# Side-chain replacements in an antibody Fv against a four helix bundle protein

The target was a four helix bundle protein from Weeksellaceae: MRSYRNLDIWQKSLEILRLVYDLSNKFPESEKYGLTVQIKRAVVSILSNIAEGSGRNSNQQMINFLSISKGSAFEVEAQLIIAFELNYITESELNEALELIDHYCRMNQNFQNYLIKKNNGTK

The starting Fv, with heavy (HC) and light (LC) chains each numbered sequentially: VH: EVQLQQSGPELVKPGASVKISCKASGYTFTLTAMNWVKQSHGKSLEWIGDIITLLGRTSYNQKFKARATLTVDKSSSTAYMELRSLTSEDSAVYYCVKGPGLYRRFPYDPVWGTGTTVTVSS VL: DIVMTQSPASLAVSLGQRATISCRASKSVRGLIYDRLHWYQQKPGQPPKLLIYLASRLQSGVPVRFSGSGSGTDFTLNIHPVEEEDVATYYCQHDLDNPWTFGSGTKLEIK

Folding the sequences together gives this model.
Amino acid sequence: MRSYRNLDIWQKSLEILRLVYDLSNKFPESEKYGLTVQIKRAVVSILSNIAEGSGRNSNQQMINFLSISKGSAFEVEAQLIIAFELNYITESELNEALELIDHYCRMNQNFQNYLIKKNNGTK
Amino acid sequence: EVQLQQSGPELVKPGASVKISCKASGYTFTLTAMNWVKQSHGKSLEWIGDIITLLGRTSYNQKFKARATLTVDKSSSTAYMELRSLTSEDSAVYYCVKGPGLYRRFPYDPVWGTGTTVTVSS
Amino acid sequence: DIVMTQSPASLAVSLGQRATISCRASKSVRGLIYDRLHWYQQKPGQPPKLLIYLASRLQSGVPVRFSGSGSGTDFTLNIHPVEEEDVATYYCQHDLDNPWTFGSGTKLEIK
Repeated sequence: MRSYRNLDIWQKSLEILRLVYDLSNKFPESEKYGLTVQIKRAVVSILSNIAEGSGRNSNQQMINFLSISKGSAFEVEAQLIIAFELNYITESELNEALELIDHYCRMNQNFQNYLIKKNNGTK
Repeated sequence: EVQLQQSGPELVKPGASVKISCKASGYTFTLTAMNWVKQSHGKSLEWIGDIITLLGRTSYNQKFKARATLTVDKSSSTAYMELRSLTSEDSAVYYCVKGPGLYRRFPYDPVWGTGTTVTVSS
Repeated sequence: DIVMTQSPASLAVSLGQRATISCRASKSVRGLIYDRLHWYQQKPGQPPKLLIYLASRLQSGVPVRFSGSGSGTDFTLNIHPVEEEDVATYYCQHDLDNPWTFGSGTKLEIK
């Protein structure tokens, strides 16, 4: 049974995905092969790494892929700040997007910490 | 602790200009916008504009755009609002307001300055 | 500009009773995720004090007798039970986009 779709971090990352696609689809045409492509790849990577970690049969591999997913979330954060500096998104859009990403990163880290404890506690 | 200390009261004549300061402390000045708000006696509040303090990008309410200028001095963590061509309608209390974090990932946290009373009299 | 309409303009409530203040926006103040509607309390000679942010979230240090509800264009601030210290003017405000706009205020008094 593939349970990754039931994870809270998966459901939260879908919120980030929808938000990023909605914002980046409004970026200027000049960014079609620049920032727009980059941010879409980064946000998809958040989700793909959750799924890949779940497909591996060890808590340590799940921890590793969750760490990569969190790194991709930081990449999305940086790219949203870039979009704000270039006037592609508003102050309120950036504020709300950054709060959502921070919430994901905290949930991701908490799940990693849980898995770390499970690895250490089964000796 | 976040604090916004504003300059003292101003008594000015019609047609003059005023420049109000707002000194910030207790947070990283360049991570937010500084907003300015006017409150006429016994009336509601009006947003004048903001300045994104990192690079100095400004936005103005159309009502004030021709007469207001927002600036910052990053080395002293101080924001300024200049209002030109004053009339009696400009007699008010003026507030600086630290906006929510633009580069912060955490919640809504505005802080209001101490207020500066401007009196325009002939 | 989004026009913020508050009602009533003034309100007299007995100690311990409920005060209800309404705010209507001329357009939705919904951002990407949140309703960007905030409630302030202002006492004479003081700057406004934030009570409720993002429609329903209680600011740190604000008593739980303050609550906010609503969405989109219609919002409510409730104070229950009303205490003597709640005598003030209350404002709603949005920061969805520029300019920010404020309601005209509701003055709360004790009967």

All structures and binding changes described here are computational predictions, not experimental observations.

## Mutant 1

HC Leu55Tyr and Phe106Met were combined with LC Ile33Asp. HC Leu55 had grazed target Glu85, HC Phe106 had no stable contact, and LC Ile33 lay against target Leu19, Glu96 and Leu100. The predicted effect was strongly negative. No reliable pose emerged, but a carboxylate between two leucines and beside a glutamate was probably costly.

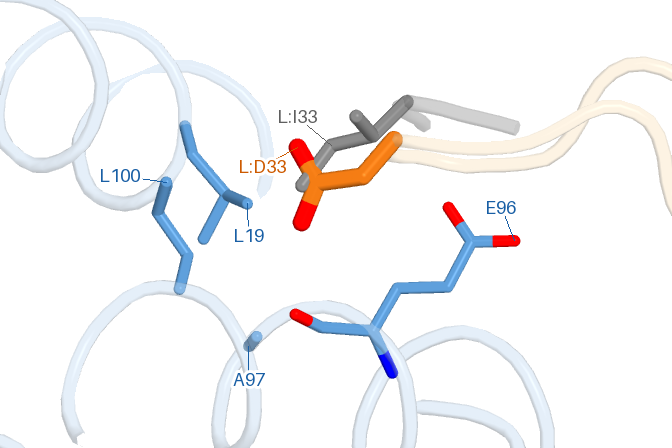
LC Ile33Asp overlaid on the parent's pose, with the old side chain gray, the new one orange, and target Leu19, Glu96 and Leu100 blue. Only one of the repeated predictions is pictured each time, with dashes for its possible hydrogen bonds; a bond that most other predictions lack is treated as absent in the text.

## Mutant 2

HC Leu55Ile altered the residue grazing target Glu85, and HC Pro107Phe one without a steady partner. The pair was predicted to be neutral and was not kept. HC Ile55 packed against target Glu85 and HC Phe107 against target Glu99. That glutamate lost its LC Tyr34 packing and LC Arg57 salt bridge, perhaps cancelling any gain.

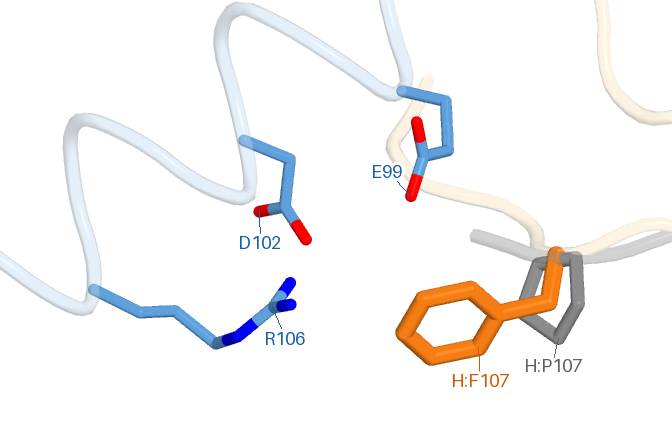
HC Pro107Phe with target Glu99, Asp102 and Arg106.

## Mutant 3

HC Phe106Asn and Pro107Phe changed two CDR-H3 residues lacking stable contacts, while LC Ile33Leu changed one touching target Leu19, Glu96 and Leu100. This mutant came out ahead in the prediction and became the parent. HC Phe107 lay across target Asn95, Glu96 and Glu99, with a backbone hydrogen bond to Asn95. LC Leu33 retained both leucine contacts, and HC Asn106 stayed free. The added packing plausibly helped, although no replacement was isolated.

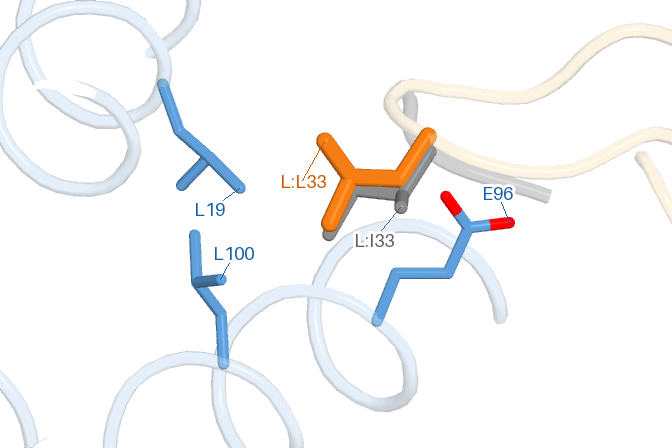
LC Ile33Leu with target Leu19, Glu96 and Leu100.

## Mutant 4

HC Gly101Leu and Arg105Gln replaced a glycine whose backbone bonded to target Asn95 and an arginine brushing target Asp102. They were predicted to be highly deleterious. The complex could not be modelled confidently; possibly the glycine's position left no room for a side chain.

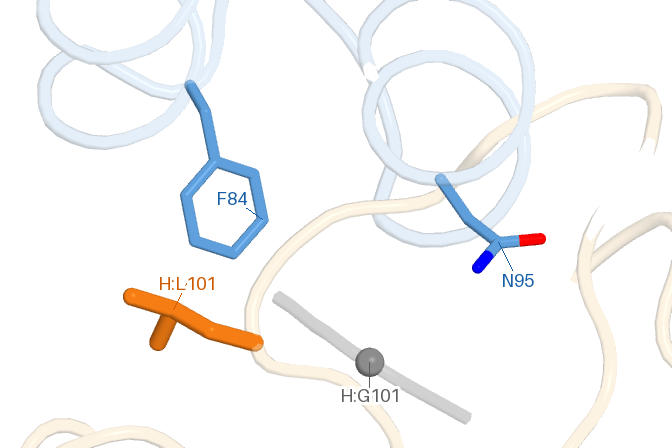
HC Gly101Leu overlaid on the parent's pose, with target Phe84 and Asn95.

## Mutant 5

HC Arg57Leu and Leu102Phe accompanied LC Asp95Ser. HC Arg57 had hydrogen-bonded to target Asn87 and the backbone of Phe84 and Glu85. HC Leu102 rested on target Phe84, Glu91 and Leu94, and LC Asp95 skimmed target Ser92. The mutant came out far behind in the prediction, without a dependable pose. Leucine cannot supply arginine's hydrogen bonds, which may have contributed.

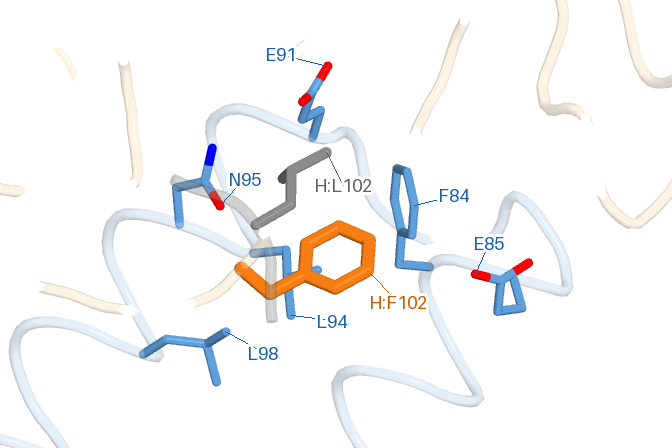
HC Leu102Phe with target Phe84, Glu91 and Leu94.

## Mutant 6

HC Asp50Pro removed a negative charge near target Glu91, and HC Phe107Gly the ring covering target Asn95, Glu96 and Glu99. The predicted effect was sharply negative. Neither new residue held a contact. Lost packing or altered backbone geometry presumably outweighed any relief of repulsion.

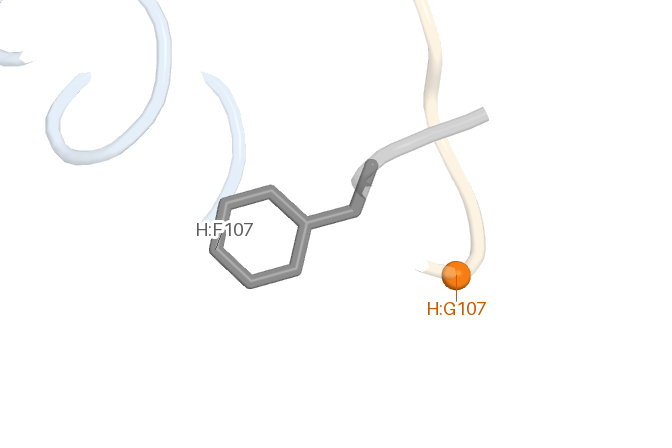
HC Phe107Gly, with the parent overlaid on the mutant's pose and no target residue near enough to draw.

## Mutant 7

HC Phe107Pro restored the starting residue opposite target Asn95, Glu96 and Glu99, while LC Leu96Phe replaced a leucine whose backbone bonded to target Ser92. The combination was predicted to be deleterious. Both new residues made only glancing contacts, and the pose shifted, breaking HC Arg57's bonds to target Phe84 and Asn87. New CDR-H2 packing apparently did not compensate.

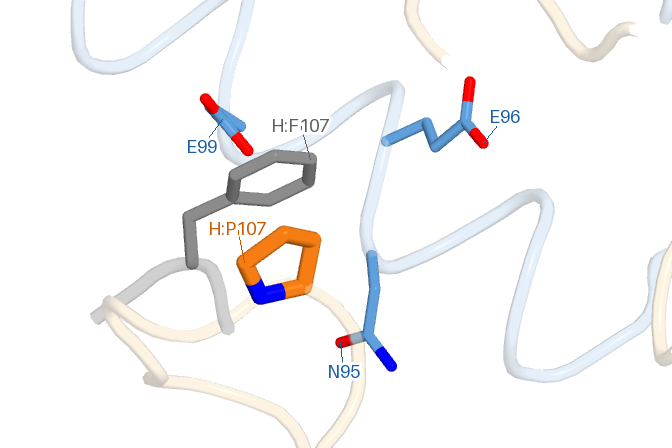
HC Phe107Pro with target Asn95, Glu96 and Glu99.

## Mutant 8

HC Phe107Pro removed the same ring, now alongside HC Tyr103Lys and LC Ala55Gly. The tyrosine had touched target Ile81 and hydrogen-bonded to target Glu85; the alanine had no steady partner. This mutant came out behind in the prediction. HC Lys103 only brushed target Asn95 and Leu98, and HC Pro107 met just target Asn95. The pose moved and the same HC Arg57 bonds broke, suggesting that one or both rings helped seat the Fv.

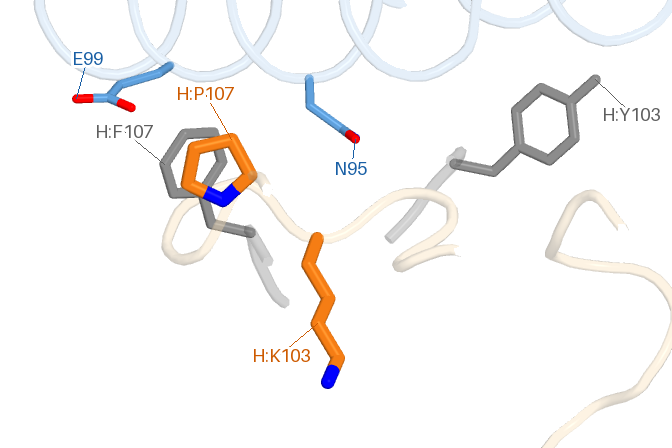
HC Phe107Pro and Tyr103Lys with target Asn95 and Glu99, the parent overlaid on the mutant's pose.

## Mutant 9

HC Arg104Asn, at a position without stable contacts, was paired with LC Arg36Ile. LC Arg36 had packed against target Ser92, hydrogen-bonded to Asn95 and formed a salt bridge with Glu96. The predicted effect was large and negative. No trustworthy pose resulted, plausibly because isoleucine could not sustain that polar network.

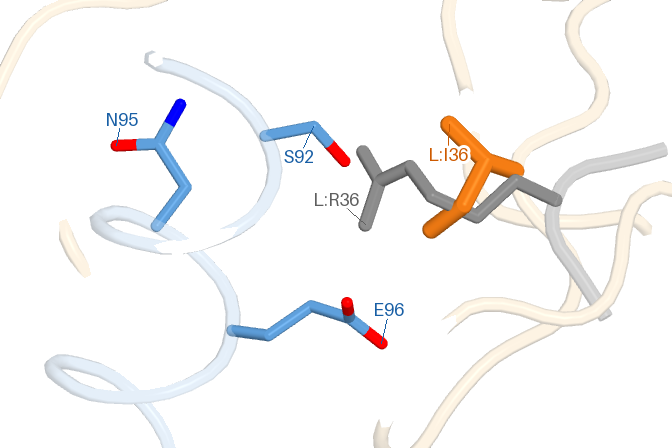
LC Arg36Ile with target Ser92, Asn95 and Glu96.

## Mutant 10

LC Arg36Lys changed the same arginine, together with LC Tyr34His and Asp95Trp. The tyrosine had lain on target Glu96 and bonded to Glu99, while the aspartate grazed target Ser92. The set was predicted to be strongly deleterious. LC His34 kept the tyrosine's contacts and LC Trp95 added packing, but LC Lys36 bonded to target Ser92, losing the Asn95 bond and Glu96 salt bridge. Positive charge alone may not substitute for arginine's branched hydrogen-bonding group.

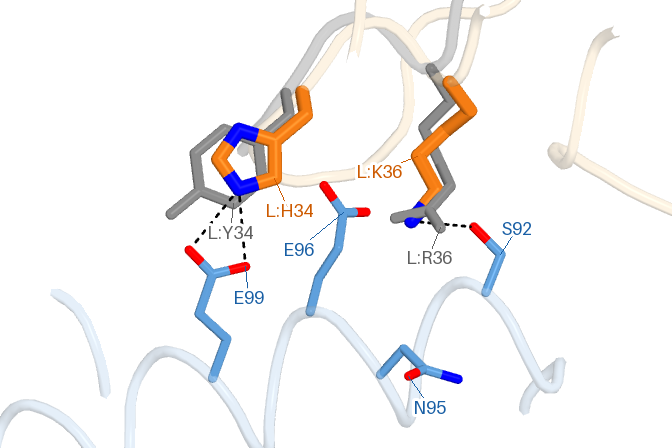
LC Arg36Lys and Tyr34His with target Ser92, Asn95, Glu96 and Glu99.

## Mutant 11

LC Leu32Tyr, Leu33Arg and Arg36Tyr all fell in CDR-L1. The leucines had together covered target Leu19, Leu23 and Leu100, and the arginine paired with target Glu96. In the prediction the mutant fell far behind, with no convincing pose. It probably disturbed both the hydrophobic patch and the charge pairing.

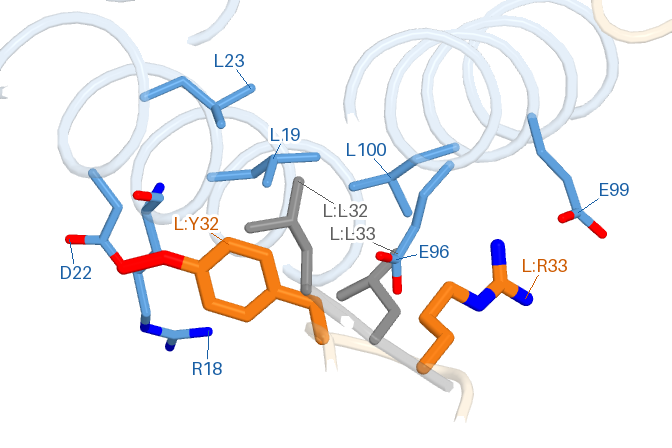
LC Leu32Tyr and Leu33Arg with target Leu19, Leu23, Glu96 and Leu100.

## Mutant 12

HC Tyr108Phe and Pro110Ile changed two CDR-H3 residues with no lasting target contact. The pair was predicted to be beneficial, and this mutant became the parent. HC Phe108 packed against target Glu99 and HC Leu55 settled onto target Glu85, while HC Ile110 remained unengaged. Either replacement might have helped the loop sit closer.

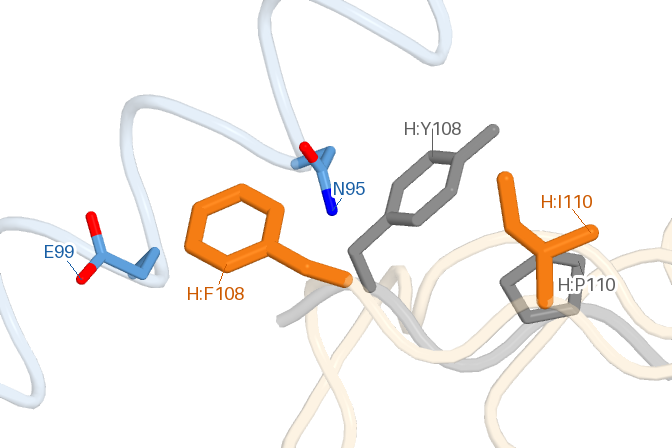
HC Tyr108Phe and Pro110Ile with target Asn95 and Glu99.

## Mutant 13

HC Phe108Lys replaced the ring on target Glu99, and LC Leu33Met the leucine on target Leu19, Glu96 and Leu100. The predicted effect was heavily negative. HC Lys108 found no steady partner despite the nearby acid, LC Met33 packed only against target Leu100, and HC Phe107 lost its bond to target Asn95. Fit seemed to matter more than complementary charge here.

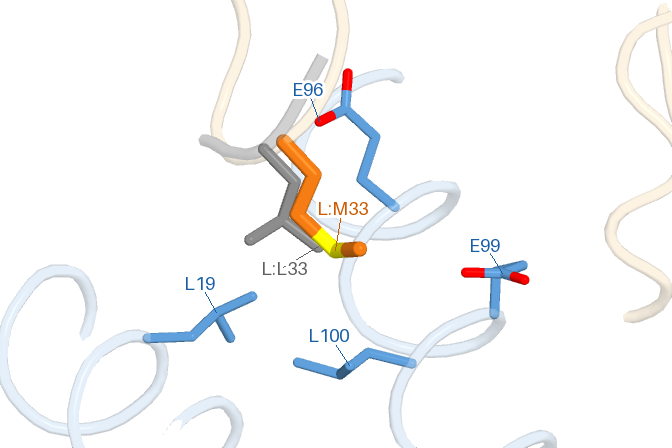
LC Leu33Met with target Leu19, Glu96 and Leu100.

## Mutant 14

LC Gly31Lys, Leu32Phe and Tyr34Asn surrounded target Glu96, which the glycine had skimmed and the other two held through their backbones. The leucine also touched target Leu19, Leu23 and Glu93, and the tyrosine bonded to target Glu99. The mutant came out far behind in the prediction. Its placement was uncertain, but the changed bulk may have disrupted the loop's grip.

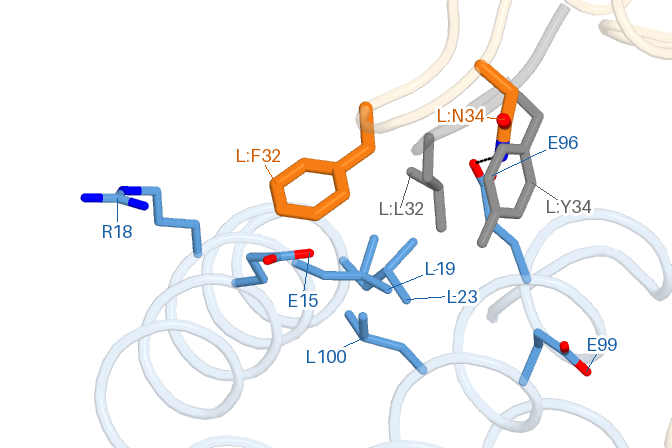
LC Leu32Phe and Tyr34Asn with target Leu19, Leu23, Glu96 and Glu99.

## Mutant 15

HC Arg57Tyr and Phe108Asn replaced the arginine bonded to target Phe84, Glu85 and Asn87 and the ring on target Glu99. They were predicted to be severely deleterious, and no reliable pose was found. As in mutant 5, losing the arginine's hydrogen bonds was a plausible but unisolated cause.

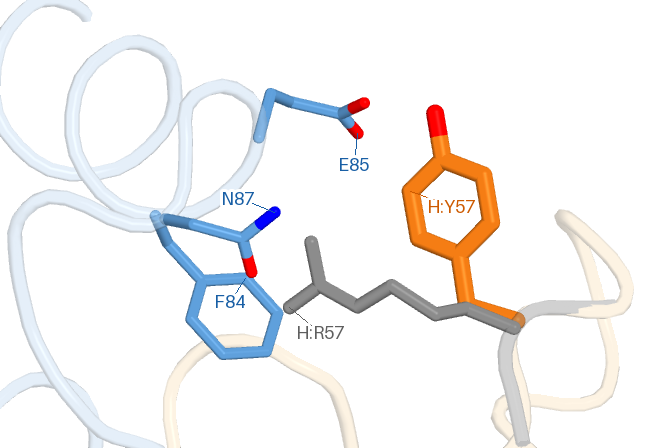
HC Arg57Tyr overlaid on the parent's pose, with target Phe84, Glu85 and Asn87.

## Mutant 16

LC Tyr34Phe removed the hydroxyl bonded to target Glu99, and LC Arg36Glu reversed the charge paired with target Glu96. The predicted effect was strongly negative. Although no pose was dependable, repulsion from this acidic helix was a likely reason.

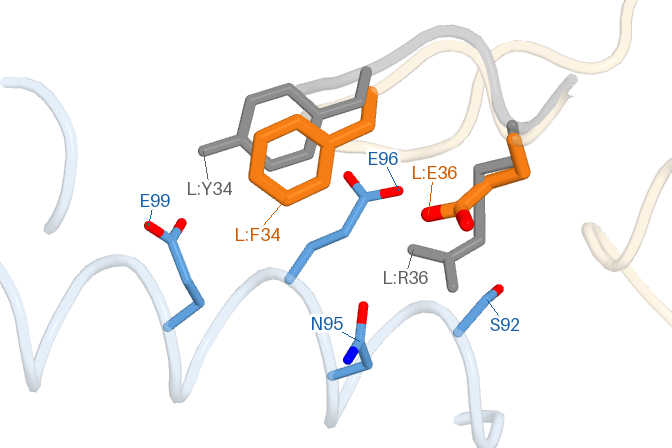
LC Arg36Glu and Tyr34Phe overlaid on the parent's pose, with target Asn95, Glu96 and Glu99.

## Mutant 17

LC Leu32Val shortened the side chain on target Leu19, Leu23 and Glu93, while LC Leu33Trp enlarged the one on target Leu19, Glu96 and Leu100. The mutant came out far behind in the prediction. Both backbone bonds to target Glu96 survived, but the valine packed only against target Leu19, and the tryptophan against target Glu15 and Leu100. Poorer coverage of the leucine patch probably explained the loss.

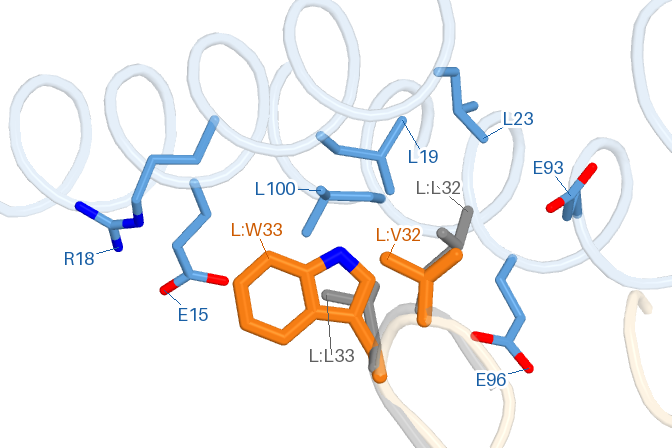
LC Leu33Trp and Leu32Val with target Glu15, Leu19, Leu23 and Leu100.

## The resulting design

Mutant 12 was the best overall, far ahead of the start in the prediction and with a confidently modelled interface. It carried HC Phe106Asn, Pro107Phe, Tyr108Phe and Pro110Ile, plus LC Ile33Leu.

Its sequence: VH: EVQLQQSGPELVKPGASVKISCKASGYTFTLTAMNWVKQSHGKSLEWIGDIITLLGRTSYNQKFKARATLTVDKSSSTAYMELRSLTSEDSAVYYCVKGPGLYRRNFFDIVWGTGTTVTVSS VL: DIVMTQSPASLAVSLGQRATISCRASKSVRGLLYDRLHWYQQKPGQPPKLLIYLASRLQSGVPVRFSGSGSGTDFTLNIHPVEEEDVATYYCQHDLDNPWTFGSGTKLEIK

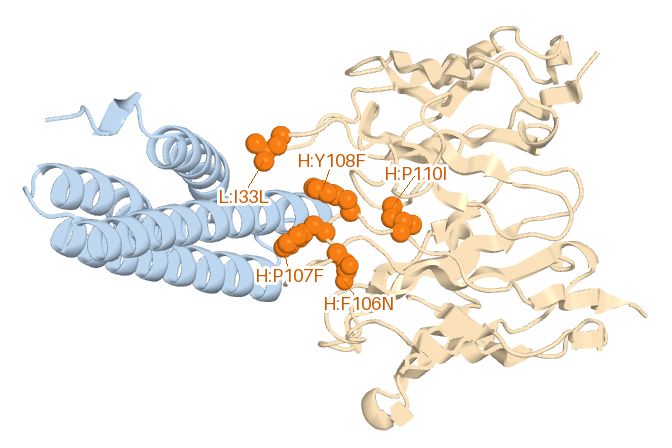
The final complex, with the target pale blue, the binder pale orange and side chains differing from the start as orange spheres.

## What this target wanted

In CDR-L1, the predictions favored medium-sized aliphatic side chains, LC Leu32 and Leu33, over target Leu19, Leu23 and Leu100, with the loop's backbone holding target Glu96. They also favored LC Tyr34 bonding to target Glu99, and LC Arg36 engaging target Asn95 and Glu96.

On the heavy chain, they favored phenylalanines at 107 and 108 against the helix around target Glu99, and HC Arg57 bonding to the backbone and Asn87 beside target Phe84. HC Gly101, Leu102 and Tyr103 were best retained, the latter two covering target Ile81, Phe84 and Leu94.

The predictions disfavored charged or aromatic residues on the leucine patch, loss of the CDR-H3 rings at the interface, and every substitute tried for HC Arg57 or LC Arg36. Because replacements always came in groups, these preferences for individual positions remained inferences.